Target, a putative nickel-responsive regulator from the Asgard group: MVLKRFGVSIPEDLLKDFDRQVEERGYVGRSEALRDAMRLYISQYDWESGKKQVTASLNIVYSHKPKVMADLIKVQHSSEAHVISTVHVHISKTHCLEVITLRGSKEAILKLANTISGITGIEYSRLFTFSLPDDNNVHTHSH

Starting design, a 65-residue minibinder: PAILEVDNRGQNPPTWEVMYRIDARAYEAGVLADKFYVAGDIVTIEFDPDDRATVERVAEEVLAE

Computed backbone of the complex, before any changes:
């Protein structure tokens, strides 16, 4: 294991906010927090440059109304993305929290997520993507 | 809370759609189930035990469609 040093120029206010998060999250110091931030950024890049088939979770909060659910059915029917599983929770008498696990191409997943986000009655929509290990690429990973 | 597993094996529509239909039909019958979970061909429903008869009936009706 080899550690490298480099320097960066950072706006003062940004660094102050970063240091607050470093402390609040219980990191030993800036280096540990920065390595985690770098890993998160690299993971996002792998999604953008990655394989044809990816897995994602689409997290939505919406009004519990027949029209919203009808629109959700219609959009998912027309999607090329495959719905793996769904968790649908009534978080109140009026609102649902739903996690839709998806597999498909980057384009199909983004299209579905964007279309759902535009449905009247969807109040929150967040897409999280994951780089899956290759089924054919079993190798030792350093952690 | 009471639990019901609804088996959609070998049926149309897709299991995720069956979930929505059961939720909507239960709501029309005055029941708001707590949670739905879809895995493979199974919809798992968590609900108030007092609503079991309604939830079971609604699920059967949706599967018969």
């Amino acid at each position: 294991m080899v550690l490298k040093r480099f320097g960066v120029s950072i706006p003062e206010d940004l660094l102050k906010d970063f240091d607050r998060q470093v402390e609040e999250r219980g990191y030993v110091g800036r280096s540990e927090a920065l390595r985690d931030a770098m890993r998160l950024y690299i993971s996002q890049y792998d999604w953008e440059s990655g394989k044809k088939q990816v897995t994602a979770s689409l997290n939505i909060v919406y009004s519990h109304k027949p029209k919203v659910m009808a629109d959700l059915i219609k959009v998912q029917h027309s999607s090329e993305a495959h719905v793996i599983s769904t968790v649908h929770v009534h978080i109140s008498k009026t609102h649902c929290l739903e996690v839709i696990t998806l597999r498909g191409s980057k384009e199909a997943i983004l299209k579905l997520a964007n279309t759902i986000s535009g449905i009247t009655g969807i109040e929150y929509s967040r897409l999280f993507t994951f780089s899956l290990p290759d089924d054919n690429n079993v190798h030792t990973h350093s952690h | 809370p009471a639990i019901l597993e609804v088996d959609n094996r070998g049926q149309n529509p897709p299991t995720w759609e069956v979930m929505y239909r059961i939720d909507a039909r239960a709501y029309e019958a005055g029941v708001l189930a707590d949670k739905f979970y879809v895995a493979g061909d199974i919809v798992t429903i968590e609900f108030d035990p007092d609503d079991r008869a309604t939830v079971e009936r609604v699920a059967e009706e949706v599967l018969a469609e």

The site on the target combined an exposed strand (S85 to H90), a helix bearing M69, L72, I73, Q76 and H77, and the nearby H64, K93 and E98. The binder's second strand paired with the target strand through the backbones of D34, F36 and V38. Its first helix presented W16, E17, M19, Y20, D23 and Y27, while loop residues P14, L32 and A33 added further contacts. Throughout, residues cited with numbers above 60 belong to the target and the others to the binder. All structures and outcomes were computed, with each variant judged on its predicted interface and none measured in an experiment.

The substitution F36→N in the starting design was predicted to impair binding severely. F36 had paired its backbone with target H88 and rested against that residue, whereas the variant could not be placed reliably on the target. A small polar side chain may have removed support for the pairing strand.

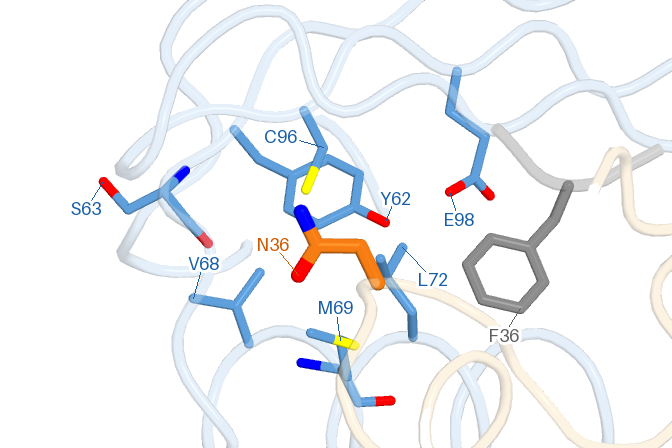
F36→N laid onto the earlier design's pose near target Y62, M69, L72 and E98, with the old side chain in gray, the new one in orange and target residues in blue. Here and below, any dashes link polar atoms that lie close in one sampled model; the text follows the consensus of the predictions, so the two can differ.

Y37→T was predicted to improve binding, and this variant became the current lead. The tyrosine had lain against target V87, while threonine only grazed T86 and V87, and binder V38 gained a backbone hydrogen bond to S85. Threonine favors strands, so better pairing may have outweighed the lost ring contact.

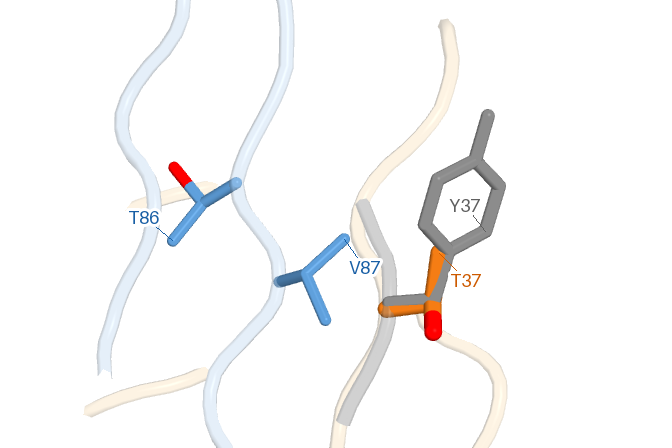
Y37→T beside target T86 and V87.

With Y20→Q, predicted binding was strongly impaired relative to the current lead. Y20 had nestled among target M69, L72, I73 and E98 and hydrogen-bonded to Q76 and E98. Glutamine kept only the I73 contact and the bond to E98, suggesting that a polar tip could not replace the aromatic ring.

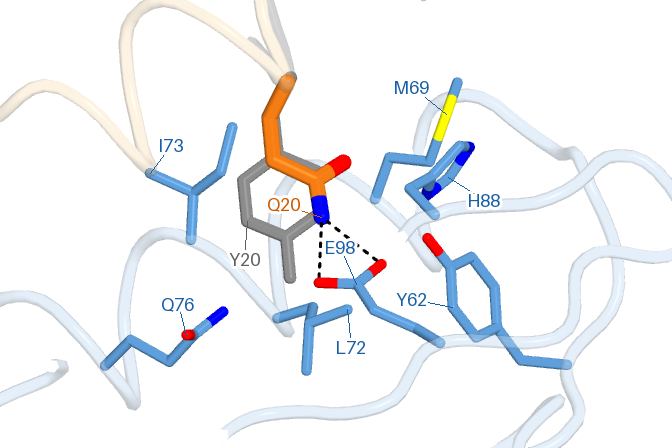
Y20→Q among target M69, L72, I73, Q76 and E98.

A33→E was predicted to impair binding greatly. The backbone hydrogen bond from A33 to target H90 disappeared, glutamate found no lasting partner, and neighboring L32 lost contact with H64 and H90. Although binder D34 gained a hydrogen bond to H90, the long, charged side chain seems to have unsettled the loop.

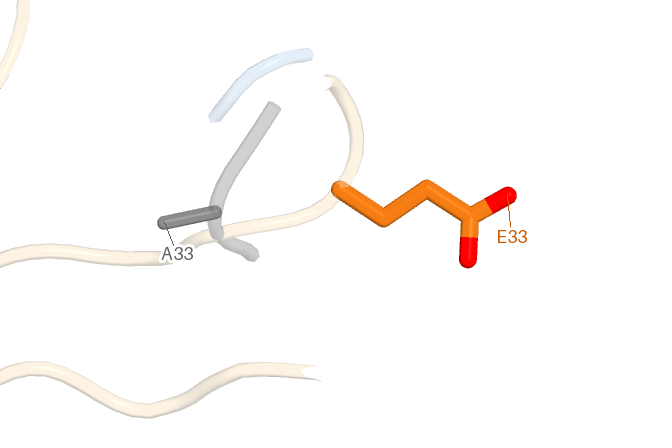
A33→E, with the old binder laid onto the new pose and no target residue close enough to draw.

The W16→K variant was predicted to impair binding. Tryptophan had covered target I73, Q76, H77 and V83. Lysine instead formed hydrogen bonds to Q76 and T86 and a salt bridge to E98, while the bonds from binder E17 to H77 and from Y20 to Q76 were lost. The new polar links apparently did not repay the loss of a broad aromatic surface.

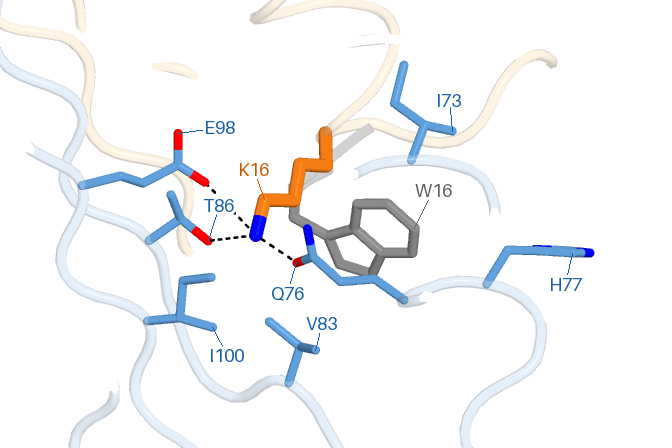
W16→K with target I73, Q76, H77, V83, T86 and E98.

For E17→V, the prediction was severely impaired binding. Glutamate had leaned on target I73 and H77 and hydrogen-bonded to the latter, and with valine no dependable arrangement of the complex emerged. Valine cannot make that bond and is less suited to a helix, either of which could have contributed.

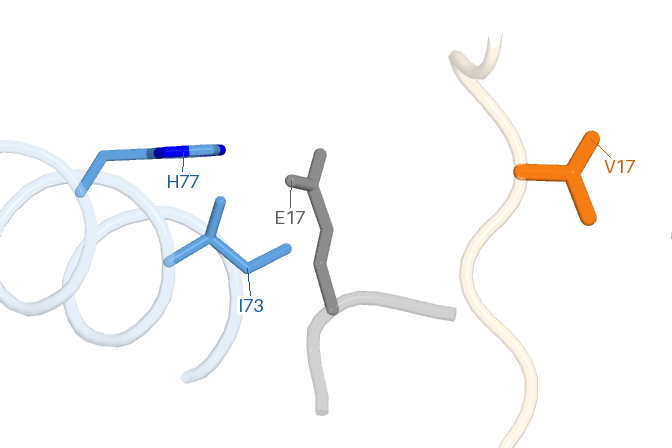
E17→V laid onto the earlier design's pose, beside target I73 and H77.

Together, Y27→N and A33→H were predicted to impair binding by a wide margin. Asparagine still contacted target H64, but histidine only brushed H90, without alanine's backbone hydrogen bond, and binder L32 again parted from H64 and H90. The resemblance to A33→E suggested a disturbed loop, although neither substitution was tested alone.

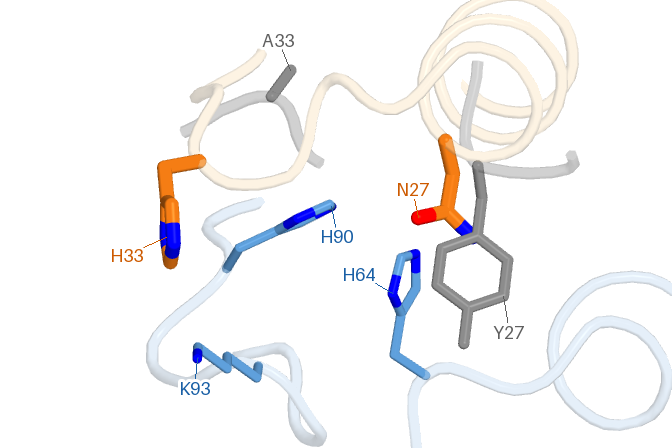
Y27→N and A33→H near target H64, H90 and K93.

Combining Y20→K with V38→S was predicted to impair binding. Lysine retained contact with target M69 and I73 and formed a salt bridge to E98, but gave up L72 and the bond to Q76. Serine kept the backbone pairing with T86 while losing valine's packing there and the bond to S85. Either change could account for the decline. It was milder than with Y20→Q, perhaps because lysine's long chain and charged tip partly imitated tyrosine.

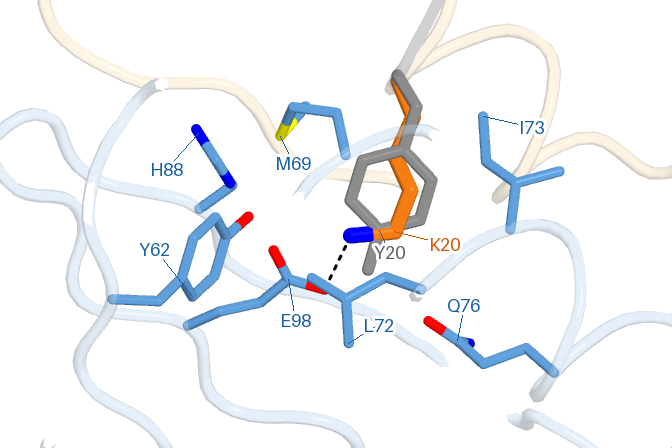
Y20→K among target M69, L72, I73, Q76 and E98.

E17→Y strongly impaired predicted binding. As with valine, the binder had no well-defined position, so nothing could be said about what replaced the contacts with target I73 and H77. Similar results from a small branched residue and a large aromatic one suggested a need for glutamate's flexible reach or its carboxylate.

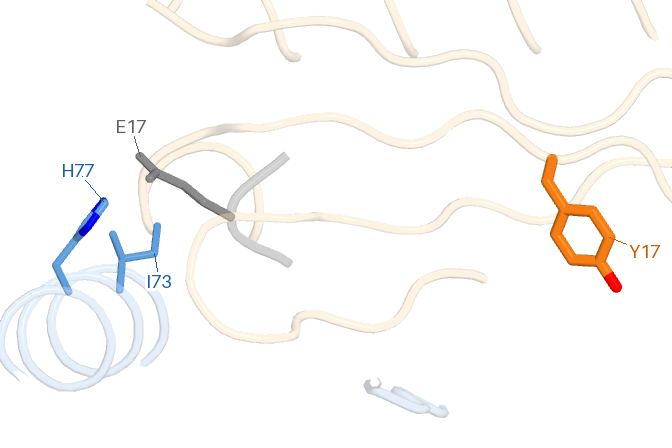
E17→Y laid onto the earlier design's pose, next to target I73 and H77.

M19→R was predicted to impair binding sharply. Methionine had lain across target T86 and H88, whereas arginine formed a salt bridge to E98. The binder shifted, separating W16 from Q76 and V83, and P14 from H77. As at position 16, a new charge pair seemed poor compensation for lost packing.

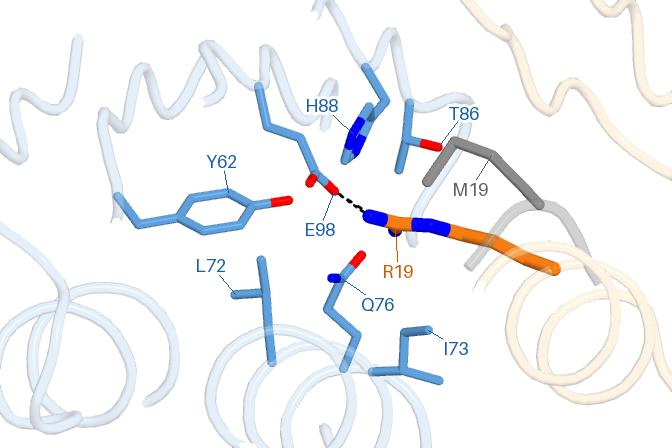
M19→R with target Q76, T86, H88 and E98.

The pair Y27→T and K35→T was predicted to improve binding, and both joined Y37→T in the current lead. T27 hydrogen-bonded to target H64, where tyrosine had simply packed, and T35 only skimmed V87, H88 and V89, where lysine had rested on V89. Binder D23 lost its contacts with H64, and V38 its bond to S85. The new hydrogen bond or threonine's strand preference at position 35 may have helped, but their effects could not be separated.

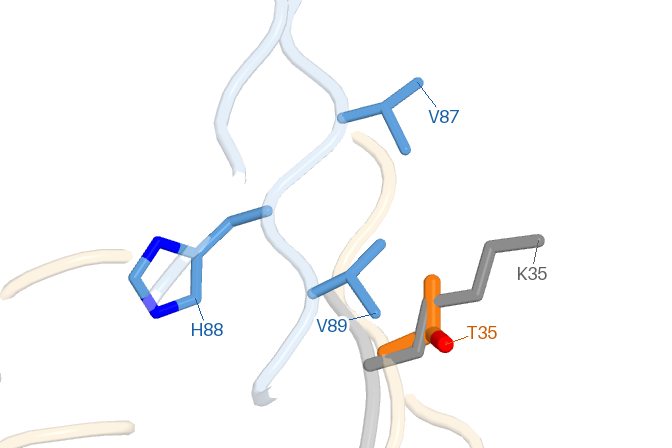
K35→T beside target V87, H88 and V89.

A variant carrying Y20→N and A24→L was predicted to impair binding heavily. Of the tyrosine's partners, asparagine kept only target I73. Leucine reached P66 and M69, where alanine had scarcely met M69. That added nonpolar contact probably could not offset the missing ring, though leucine may have carried a cost of its own.

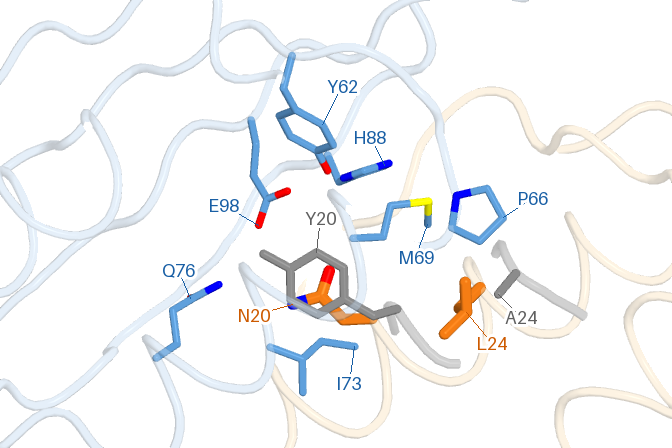
Y20→N and A24→L with target P66, M69, I73, Q76 and E98.

With A33→S, modelled binding was greatly impaired. Alanine made only glancing contact with target H90 in the current lead, and serine had no persistent partner. However, binder L32 lost its packing against H90, and D34 its backbone pairing with it. Position 33 thus appeared to act through the placement of its neighbors.

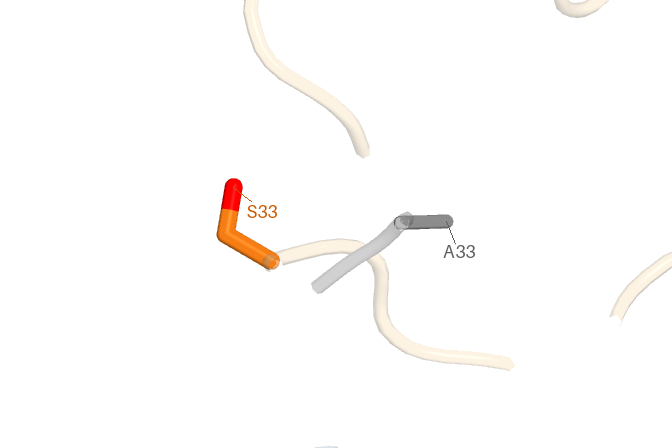
A33→S, with no target residue near enough to be shown.

With A33→P, modelled binding improved, and proline was carried into the current lead. Like alanine, it hardly touched target H90, but binder D23 regained its hydrogen bond and packing with H64, and T27 settled against the same histidine. Proline restricts the backbone and may have held the loop in a favorable shape that glutamate, histidine and serine did not support.

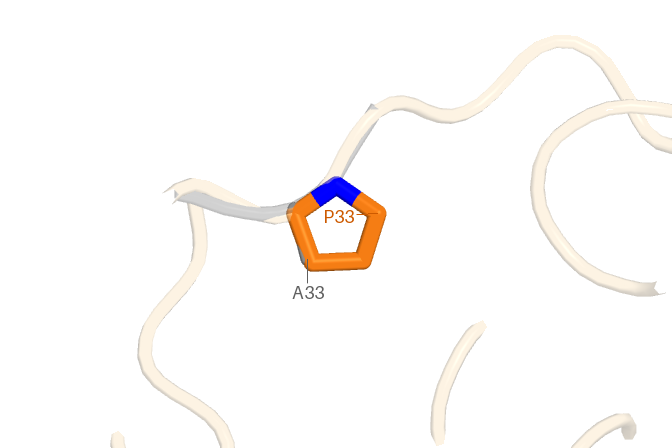
A33→P, with no target residue near enough to be shown.

Y20→L together with F36→R was predicted to impair binding severely. No trustworthy complex was obtained, leaving the fate of the Y20 network and of the F36 contacts with target H88 unresolved. Both aromatic positions had been sensitive to single substitutions, so neither change could be assigned the whole loss.

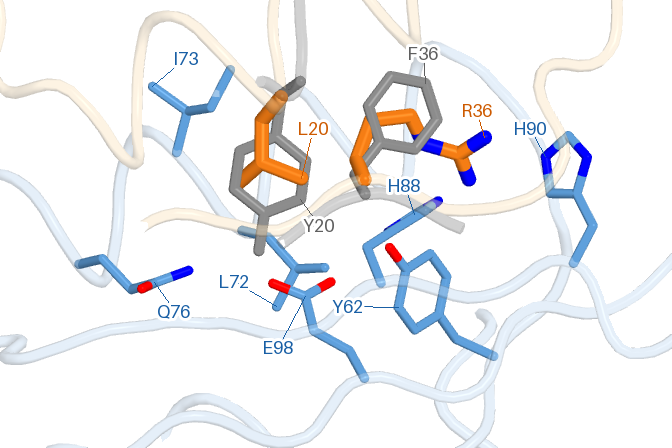
Y20→L and F36→R with target L72, I73, Q76, H88, H90 and E98.

Predicted binding was strongly impaired by Y20→E with D23→P. D23 had hydrogen-bonded to target H64, H88 and H90, and the variant could not be positioned with any certainty. Proline would remove those side-chain bonds and could distort the helix, while glutamate in place of Y20 might repel target E98.

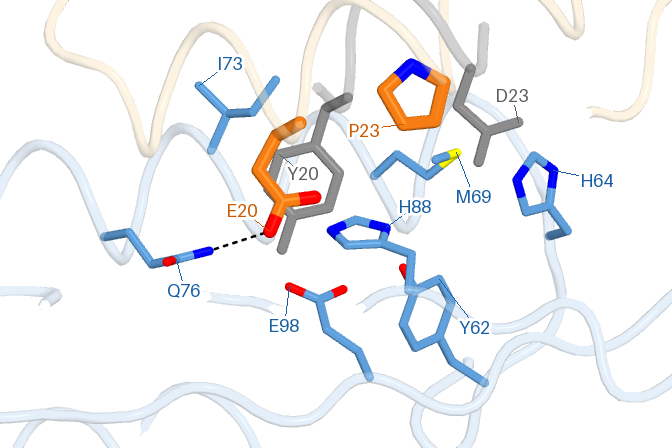
Y20→E and D23→P with target H64, M69, I73, H88 and E98.

The substitutions D23→E and F36→M were predicted to impair binding greatly. Glutamate kept the hydrogen bonds to target H64, H88 and H90, with some packing moved from H64 to H88, and methionine preserved the pairing and packing with H88. Binder P33 and T35 even gained contacts with H90 and V89, respectively. The contacts did not explain this result.

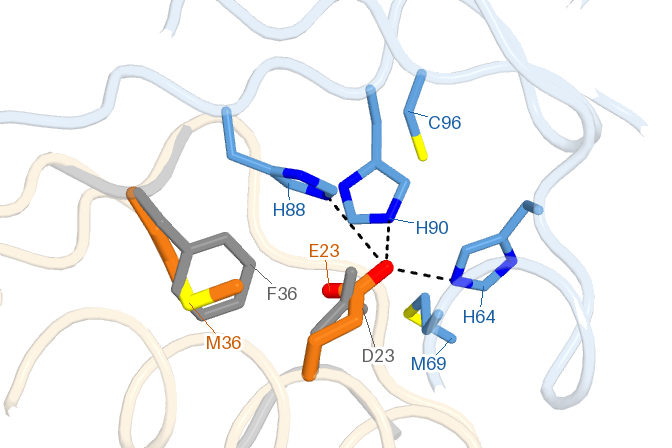
D23→E and F36→M with target H64, M69, H88, H90 and C96.

The best design of the series carried Y27→T, A33→P, K35→T and Y37→T, which together were predicted to improve binding greatly over the start and gave a confidently modelled interface.

Its sequence: PAILEVDNRGQNPPTWEVMYRIDARATEAGVLPDTFTVAGDIVTIEFDPDDRATVERVAEEVLAE

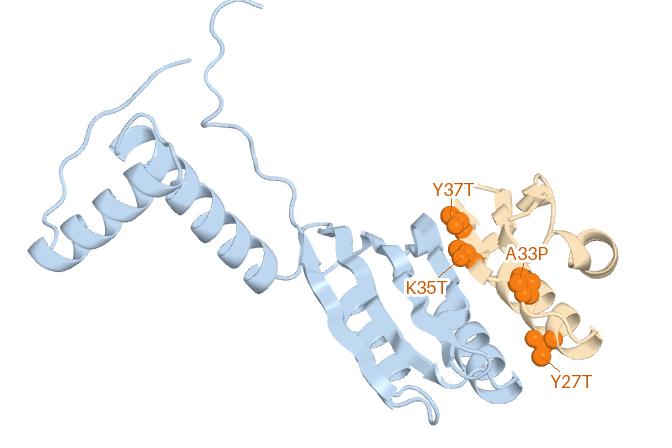
The final complex, with the target in pale blue, the binder in pale orange and the side chains that differ from the start as orange spheres.

Overall, the predictions favored a binder that paired its backbone at positions 34, 36 and 38 with target H90, H88 and T86, and kept phenylalanine at 36. On the binder helix, they favored tryptophan at 16 over I73, Q76, H77 and V83, glutamate at 17 for H77, and methionine at 19 against T86 and H88. Position 20 was best served by tyrosine, which joined nonpolar packing to hydrogen bonds with Q76 and E98. Aspartate at 23 suited the cluster of H64, H88 and H90, although it was never varied alone.

The predicted gains lay around this core, with threonine at 37, threonines at 27 and 35 as a pair, and proline in the loop at 33. The predictions argued against polar or charged residues at 33, against replacing the aromatics at 16, 20 and 36, and against trading packing for a salt bridge to target E98.